User: The target is an anti-sigma factor antagonist from unclassified Ignavibacteria, possibly just one domain of it, and the starting design is a 63-residue minibinder.

Target: MNFSQEKINGILVEHVHLSRATKDHAEQFKKFLMKDIEENHFDMIVDLSECEFIDSTFISALVTALKAINQKEGSLKIITNHSEVQSVLELTGMVKVFEVHKDVKEAVDSYRP

Starting design: SSRKKLIEKLLAIFENPKMAEKYFKQVMGLKKKRDAGEFPSAEALLEEVKKVLAPVYKEFMND

Here is the predicted structure of the unmutated complex.
Amino acid sequence: MNFSQEKINGILVEHVHLSRATKDHAEQFKKFLMKDIEENHFDMIVDLSECEFIDSTFISALVTALKAINQKEGSLKIITNHSEVQSVLELTGMVKVFEVHKDVKEAVDSYRP
Amino acid sequence: SSRKKLIEKLLAIFENPKMAEKYFKQVMGLKKKRDAGEFPSAEALLEEVKKVLAPVYKEFMND
């Protein structure tokens, strides 16, 4: 399975089981997230910790989901700890757009008041 | 604020696949140069990245 999900403390965590998060899977990924939003899941964590690379099409899928979530006053957070993906998110400015965490525990804990 | 305007421009870029690809390609070109040691600092690289965003945004934002 390229994608899986679990709930942790009421927050939906979307695991991306890809080494390369790219256009080859971006449309499937977007449909996966948008279905969850249609099912009223507005607080999500996208786990890219297995990813060693990300392209613009995959980032665009994330942005599409973020915009839909923001309209519902929810949040979309990202997990990554691979230096190449972190560098891409930094240089494109996506670290200003997305809240980024190093692991699931940190991301889930960020929902605490 | 300038941060909010920056975020809005980045969102608009990535909602448009052709705009996103052009922006991304140019930023990755700069990253390749950084990886090859062609920038004296992280600040110098960031300044070049800022110069990429405005022209891409202007080229595609005619709606």
């Amino acid at each position: 399975m390229n994608f899986s999900q679990e709930k942790i403390n009421g927050i939906l965590v979307e695991h991306v089981h890809l080494s390369r998060a790219t256009k080859d899977h971006a449309e499937q990924f977007k449909k996966f997230l948008m279905k969850d939003i249609e099912e009223n899941h507005f607080d999500m964590i996208v786990d890219l910790s297995e990813c060693e690379f990300i392209d613009s099409t995959f980032i665009s899928a994330l942005v599409t989901a973020l915009k839909a979530i923001n309209q519902k006053e929810g949040s979309l957070k990202i997990i990554t700890n691979h230096s190449e993906v972190q560098s891409v998110l930094e240089l494109t400015g996506m670290v200003k757009v997305f809240e980024v965490h190093k692991d699931v525990k940190e991301a889930v804990d960020s929902y605490r008041p | 604020s300038s941060r909010k305007k920056l975020i809005e421009k980045l969102l608009a870029i990535f909602e448009n696949p052709k705009m996103a690809e052009k922006y991304f390609k140019q930023v990755m070109g700069l990253k390749k140069k950084r990886d090859a040691g062609e920038f004296p600092s992280a600040e110098a690289l960031l300044e070049e990245v800022k110069k990429v965003l405005a022209p891409v945004y202007k080229e595609f934002m005619n709606d």

What is the site like?

Model: It is largely helical, with a hydrophobic patch formed by the target's Ile59, Val63, Val88, Leu91, Met94 and Val97, and charges at Lys67, Glu84 and Lys96. The binder meets it mainly with its first two helices. Below, residues numbered under 50 are the binder's and the rest are the target's. Every structure is computed, and every binding outcome is judged from those models rather than measured.

User: What does the first trial, I7V+L45V, do?

Model: Predicted binding is stronger, so this becomes the parent sequence. In helix 1, Val7 keeps isoleucine's contact with the target's Lys96 and adds Val97, while in helix 3, Val45 draws back from Leu91. The shorter side chain may seat helix 1 better, though neither swap is tested alone.

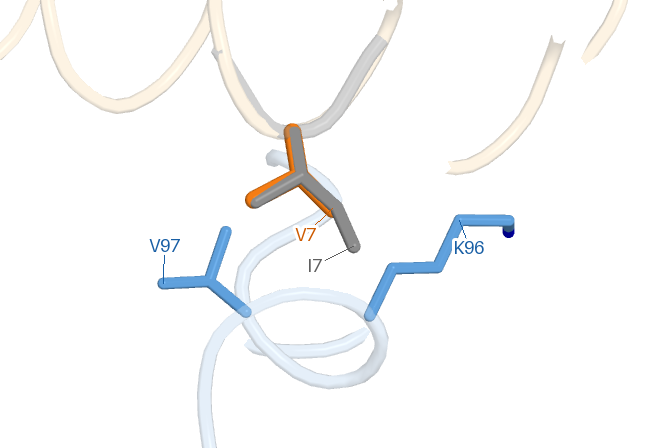
I7V beside Lys96 and Val97, with the old side chain gray, the new one orange and target residues blue. The close-ups each come from a single predicted structure, whose polar contacts are dashed; only those that persist from model to model count as bonds in the text.

User: What about E15S+M19F+A20G on that parent sequence?

Model: Predicted binding strengthens, and these swaps are carried forward too. Ser15 replaces glutamate's salt bridge to the target's Lys67 with a hydrogen bond. Position 19 stays off the interface, Gly20 only grazes Ser56, and the binder's Leu11 gains Val97. Smaller residues might allow a closer fit, but the credit cannot be divided.

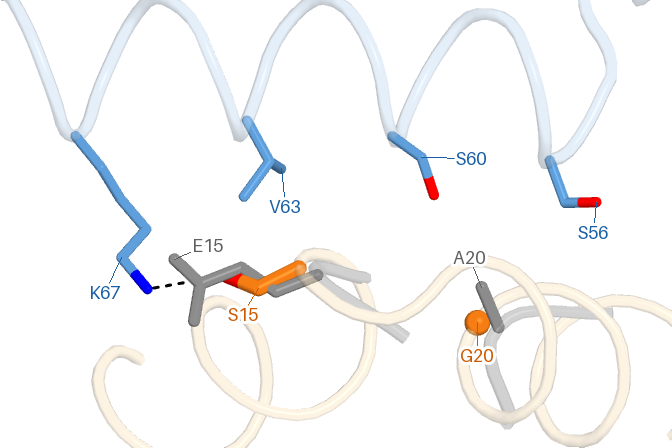
E15S and A20G with the target's Ser56, Ser60, Val63 and Lys67.

User: And V7L+K31N?

Model: Predicted binding is much weaker. Leu7 holds the target's Val97 but loses Lys96. In helix 2, the short, neutral Asn31 gives up lysine's salt bridge to Glu84 and its contact with Val88. The binder's Arg3 and Leu11 also shed contacts, so either helix could be responsible.

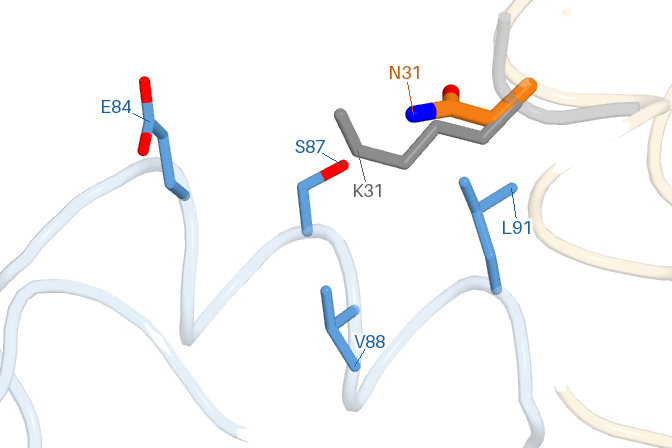
K31N with the target's Glu84, Ser87, Val88 and Leu91.

User: How does L6Y+L10S+P17Q fare?

Model: It gives weaker predicted binding. Leu10 lies against the target's Gly93, Met94 and Val97, whereas serine instead hydrogen-bonds to the Thr92 backbone. Tyr6 leaves Lys96 to bond with the backbone of Leu91 and Gly93, and Gln17 stays peripheral. The new polar contacts apparently fail to repay the lost packing.

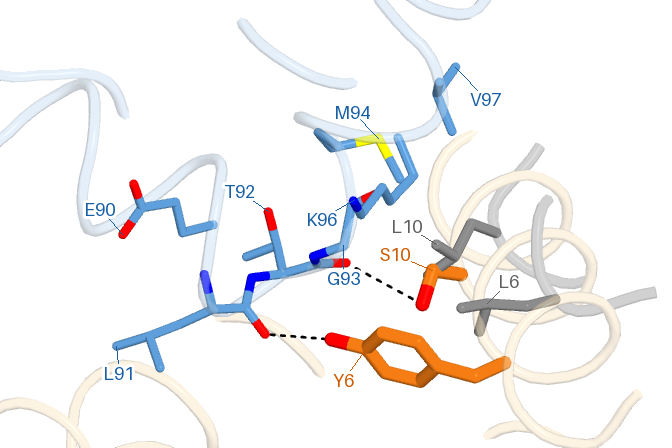
L10S and L6Y along the target's Leu91 to Val97 stretch.

User: What happens with F14Y+K31W+R34G?

Model: Predicted binding falls sharply, and no reliable pose emerges. In the parent sequence, Phe14 nestles among the target's Ser56, Ile59, Ser60, Val63 and Met94, Lys31 pairs with Glu84, and Arg34 hydrogen-bonds to Ser87. Burying a hydroxyl or removing those charges could be costly, but the new contacts are unknown.

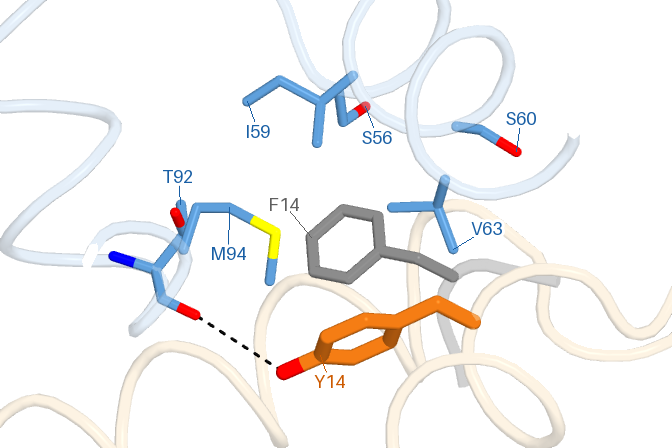
F14Y among the target's Ile59, Ser60, Val63 and Met94.

User: What does K31R+L46F give?

Model: Predicted binding is about the same, so the parent sequence stays. Arg31 keeps the salt bridge to the target's Glu84 and hydrogen-bonds to Ser87, while the binder's Arg34 and Ser15 lose their hydrogen bonds. Phe46 only brushes Lys96. Either long, positive side chain seems to suit position 31.

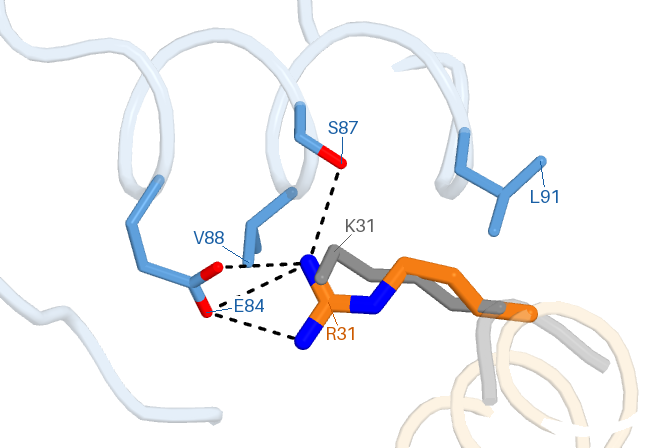
K31R with the target's Glu84, Ser87 and Leu91.

User: And S2T+K33R?

Model: There is no real change in predicted binding. Neither position touches the target consistently, before or after. The binder's Phe14 loses its packing against Ser60, at no evident cost.

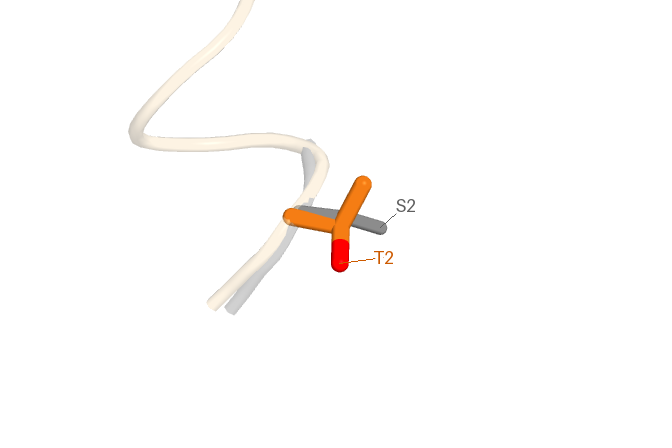
S2T, with no target residue close enough to draw.

User: What about E21D+F24Y?

Model: Predicted binding holds level. Asp21 hydrogen-bonds to the target's Ser56, which glutamate only skims. Tyr24 keeps phenylalanine's contacts with Asp55, Ser56 and Ile59 and bonds to the Ile54 backbone, but lets go of Val88 and Thr92. Gains and losses may cancel.

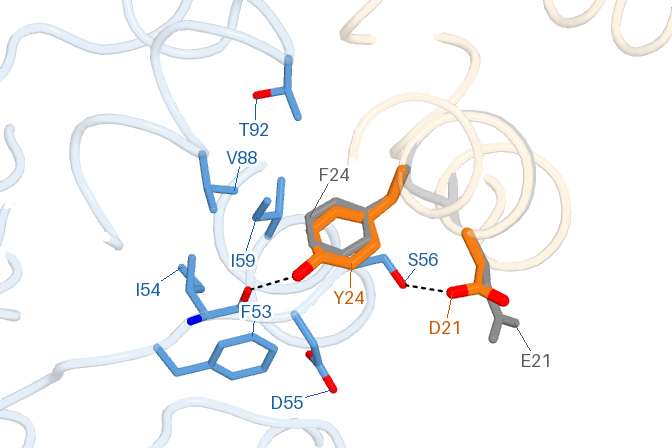
F24Y and E21D near the target's Ile54, Asp55, Ser56 and Ile59.

User: How about L10H+E21N+F24M?

Model: Predicted binding is far weaker, with no trustworthy arrangement of the complex. Histidine brings polarity to the leucine position facing the target's Met94 and Val97, and methionine removes the ring beside Ile59. Those seem likelier causes than the peripheral Asn21, though none is isolated.

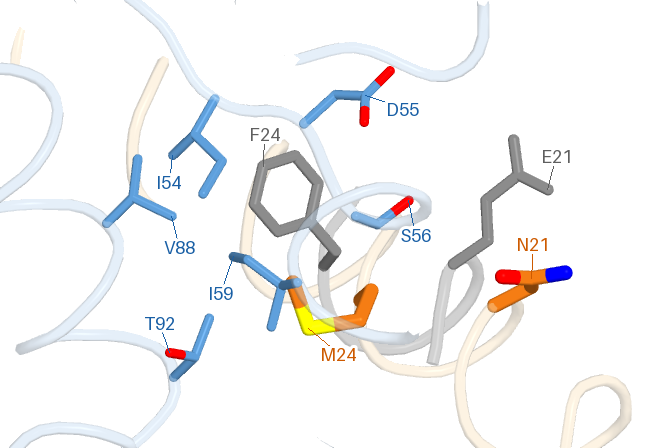
F24M and E21N near the target's Ser56, Ile59 and Val88.

User: What comes of R3E+L6M+K25S?

Model: It leaves predicted binding essentially unchanged. Glu3 and Met6 rest against the target's Lys96, as arginine and leucine do, and position 25 stays clear of the interface. Tolerating a charge reversal suggests that position 3 is undemanding.

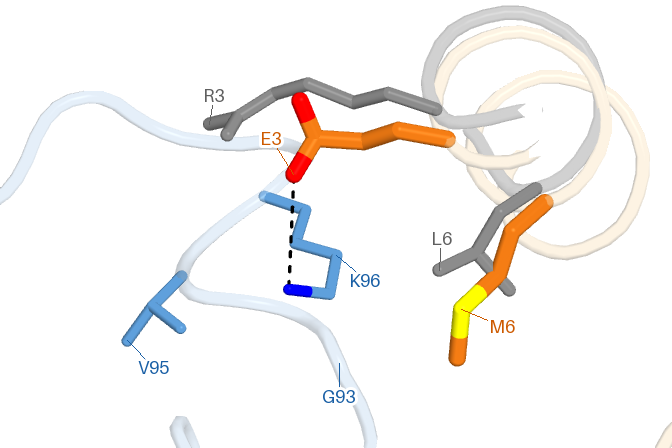
R3E and L6M beside the target's Lys96.

User: And F14L+P17M?

Model: A large drop in predicted binding follows. Leu14 just grazes the target's Val63 and Met94, losing phenylalanine's broad packing and the backbone hydrogen bond to Ser60. Met17 makes no lasting contact, and the binder's Arg3 and Val7 slip off Lys96. Proline's loss may contribute, but leucine looks too small for this pocket.

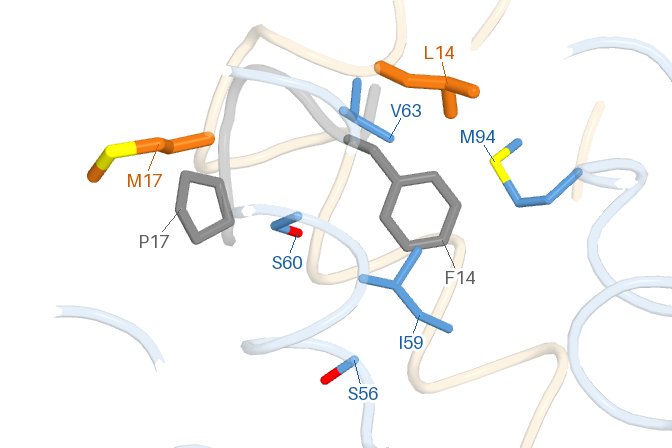
F14L and P17M with the target's Ser60, Val63 and Met94.

User: What does R3D+L6M do?

Model: Predicted binding is comparable to that of the parent sequence. Asp3 adds a salt bridge to the target's Lys96, and Met6 keeps leucine's contact there. An exposed ion pair may be worth little, or the gain may be offset as Leu11 loses Val63 and Ser15 its bond to Lys67.

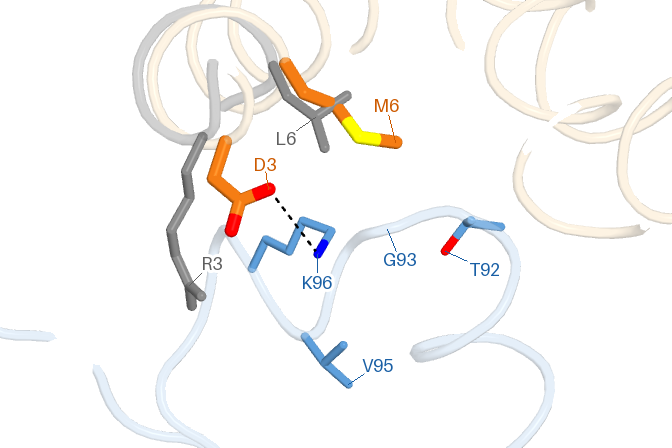
R3D and L6M with the target's Gly93, Val95 and Lys96.

User: And K32A+L46M?

Model: Predicted binding hardly moves. Position 32 stays away from the target. Met46 settles against Leu91, which leucine only just reaches, but this extra contact from helix 3 brings no apparent benefit.

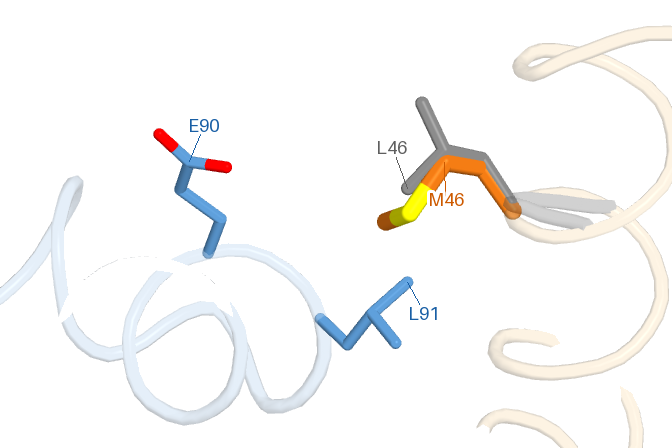
L46M beside the target's Glu90 and Leu91.

User: How does V7G+R34T turn out?

Model: Predicted binding is weaker. Glycine, which also tends to destabilize helices, loses most of valine's contact with the target's Lys96 and Val97. Thr34 reaches neither Ser87 nor Leu91, both of which arginine touches. Either loss could explain the decline.

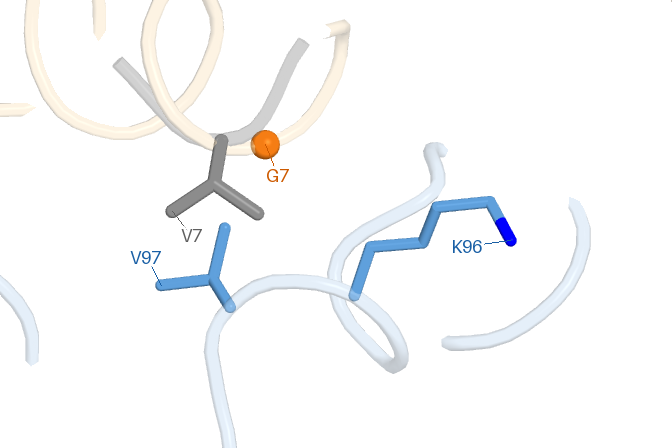
V7G beside the target's Lys96 and Val97.

User: What about L10Y+K31V?

Model: This pair weakens predicted binding greatly. Tyr10 retains leucine's partners and adds a hydrogen bond to the target's Gly93 backbone, yet the binder's Arg3, Val7 and Leu11 lose contacts, perhaps displaced by its bulk. Val31 touches only Ser87, abandoning Glu84, Val88 and Leu91.

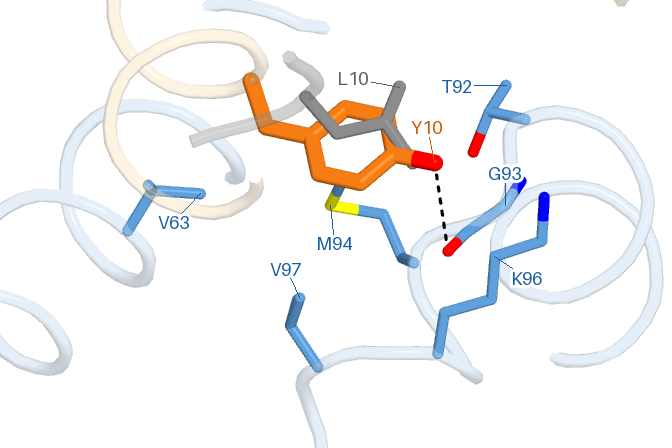
L10Y with the target's Gly93, Met94 and Val97.

User: And R3Y+L10T+Y23F?

Model: Predicted binding comes out weaker. Like serine earlier, Thr10 trades leucine's hydrophobic contacts for a bond to the target's Thr92 backbone. Phe23 still touches Thr92 but lacks tyrosine's hydrogen bond, and Tyr3 stays on Lys96. The repeated pattern suggests that small polar residues suit position 10 poorly.

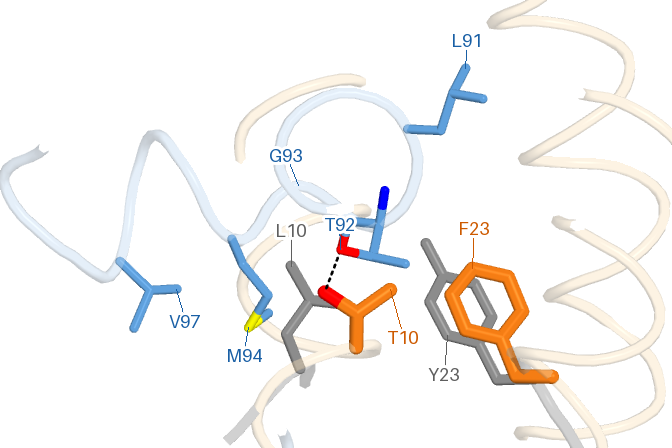
L10T and Y23F near the target's Thr92, Met94 and Val97.

User: What is the result of F14Y+E21D+K31L?

Model: Much weaker predicted binding, without a dependable pose. Asp21 is tolerated in an earlier trial, so suspicion falls on Tyr14's hydroxyl in the mostly nonpolar pocket and on Leu31, which cannot form a salt bridge with the target's Glu84.

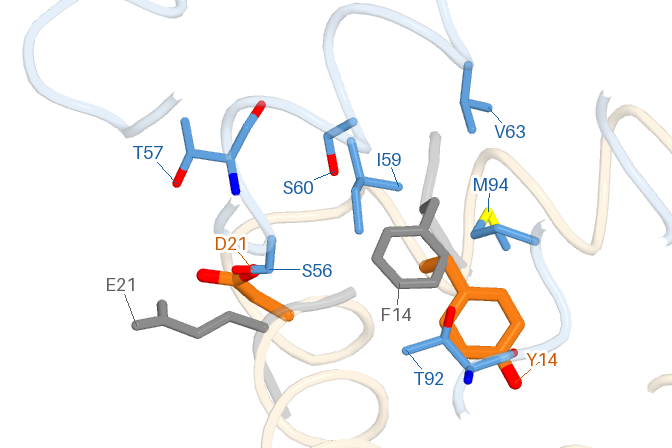
F14Y and E21D, laid onto the earlier design's pose, with the target's Ser56, Ile59, Val63 and Met94.

User: And F14S+K31W+L46K?

Model: Predicted binding weakens drastically, and the binder's placement is uncertain. Serine would leave the phenylalanine's pocket largely empty, tryptophan offers the target's Glu84 no charge, and Lys46 puts a charge near Leu91. Their separate effects are unknown.

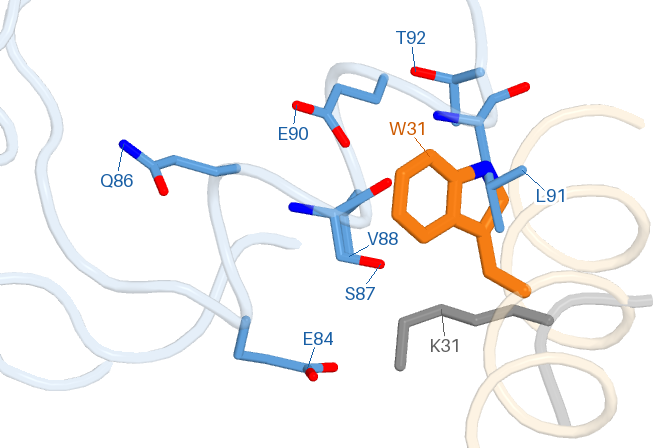
K31W, laid onto the earlier design's pose, with the target's Glu84, Val88 and Leu91.

User: What about K9R+G29A+K33R?

Model: Predicted binding stays where it is. Old and new residues alike make no sustained contact with the target, which probably explains why these mild swaps are neutral.

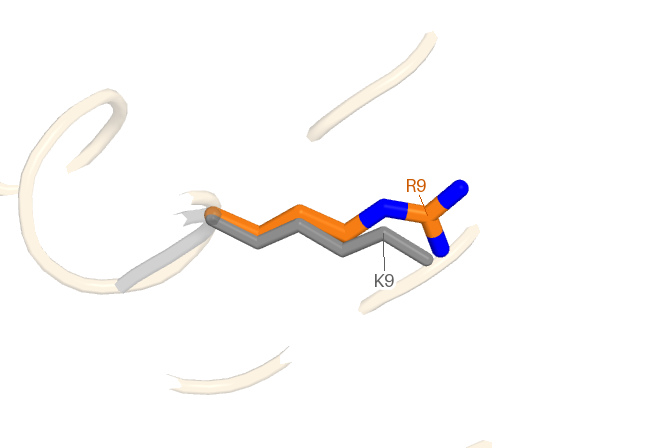
K9R, with no target residue near enough to show.

User: Which design is best overall?

Model: The one from the second trial, carrying I7V+E15S+M19F+A20G+L45V. Its predicted binding is much stronger than the starting design's, and its interface is modelled with confidence.

Final design: SSRKKLVEKLLAIFSNPKFGEKYFKQVMGLKKKRDAGEFPSAEAVLEEVKKVLAPVYKEFMND

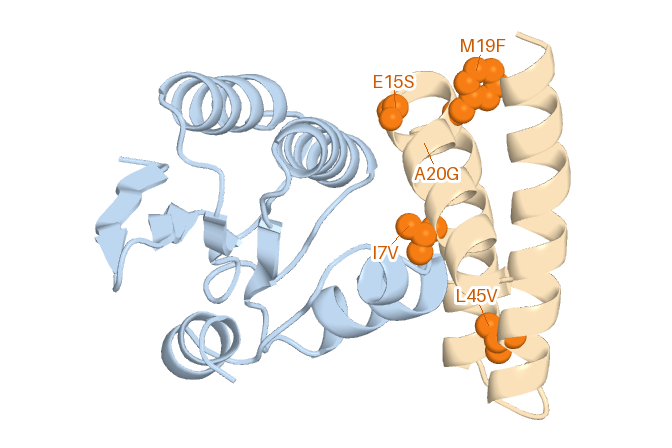
The whole final complex, with the target pale blue, the binder pale orange and side chains that differ from the start as orange spheres.

User: So what does this target want from a binder?

Model: The predictions favor a hydrophobic center with polar contacts around it, though each position's role is inferred from combined swaps. On helix 1, they favor phenylalanine at 14 against the target's Ile59, Val63 and Met94, leucine at 10 against Met94 and Val97, and valine at 7 against Lys96 and Val97. The binder's Leu11 extends this surface, and Ser15 bonds to Lys67.

On helix 2, they favor an aromatic ring at 24 beside the target's Ile59, lysine or arginine at 31 for Glu84, and probably arginine at 34 for Ser87. The binder's Tyr23 bonds to the Thr92 backbone, while Val27 and Met28, never varied, cover Leu91 and Val88. Position 3 and the residues away from the interface look permissive.

The predictions argue against replacing Phe14, putting polar or bulky residues at 10, removing the positive charge at 31, or giving up hydrophobic packing for an extra hydrogen bond.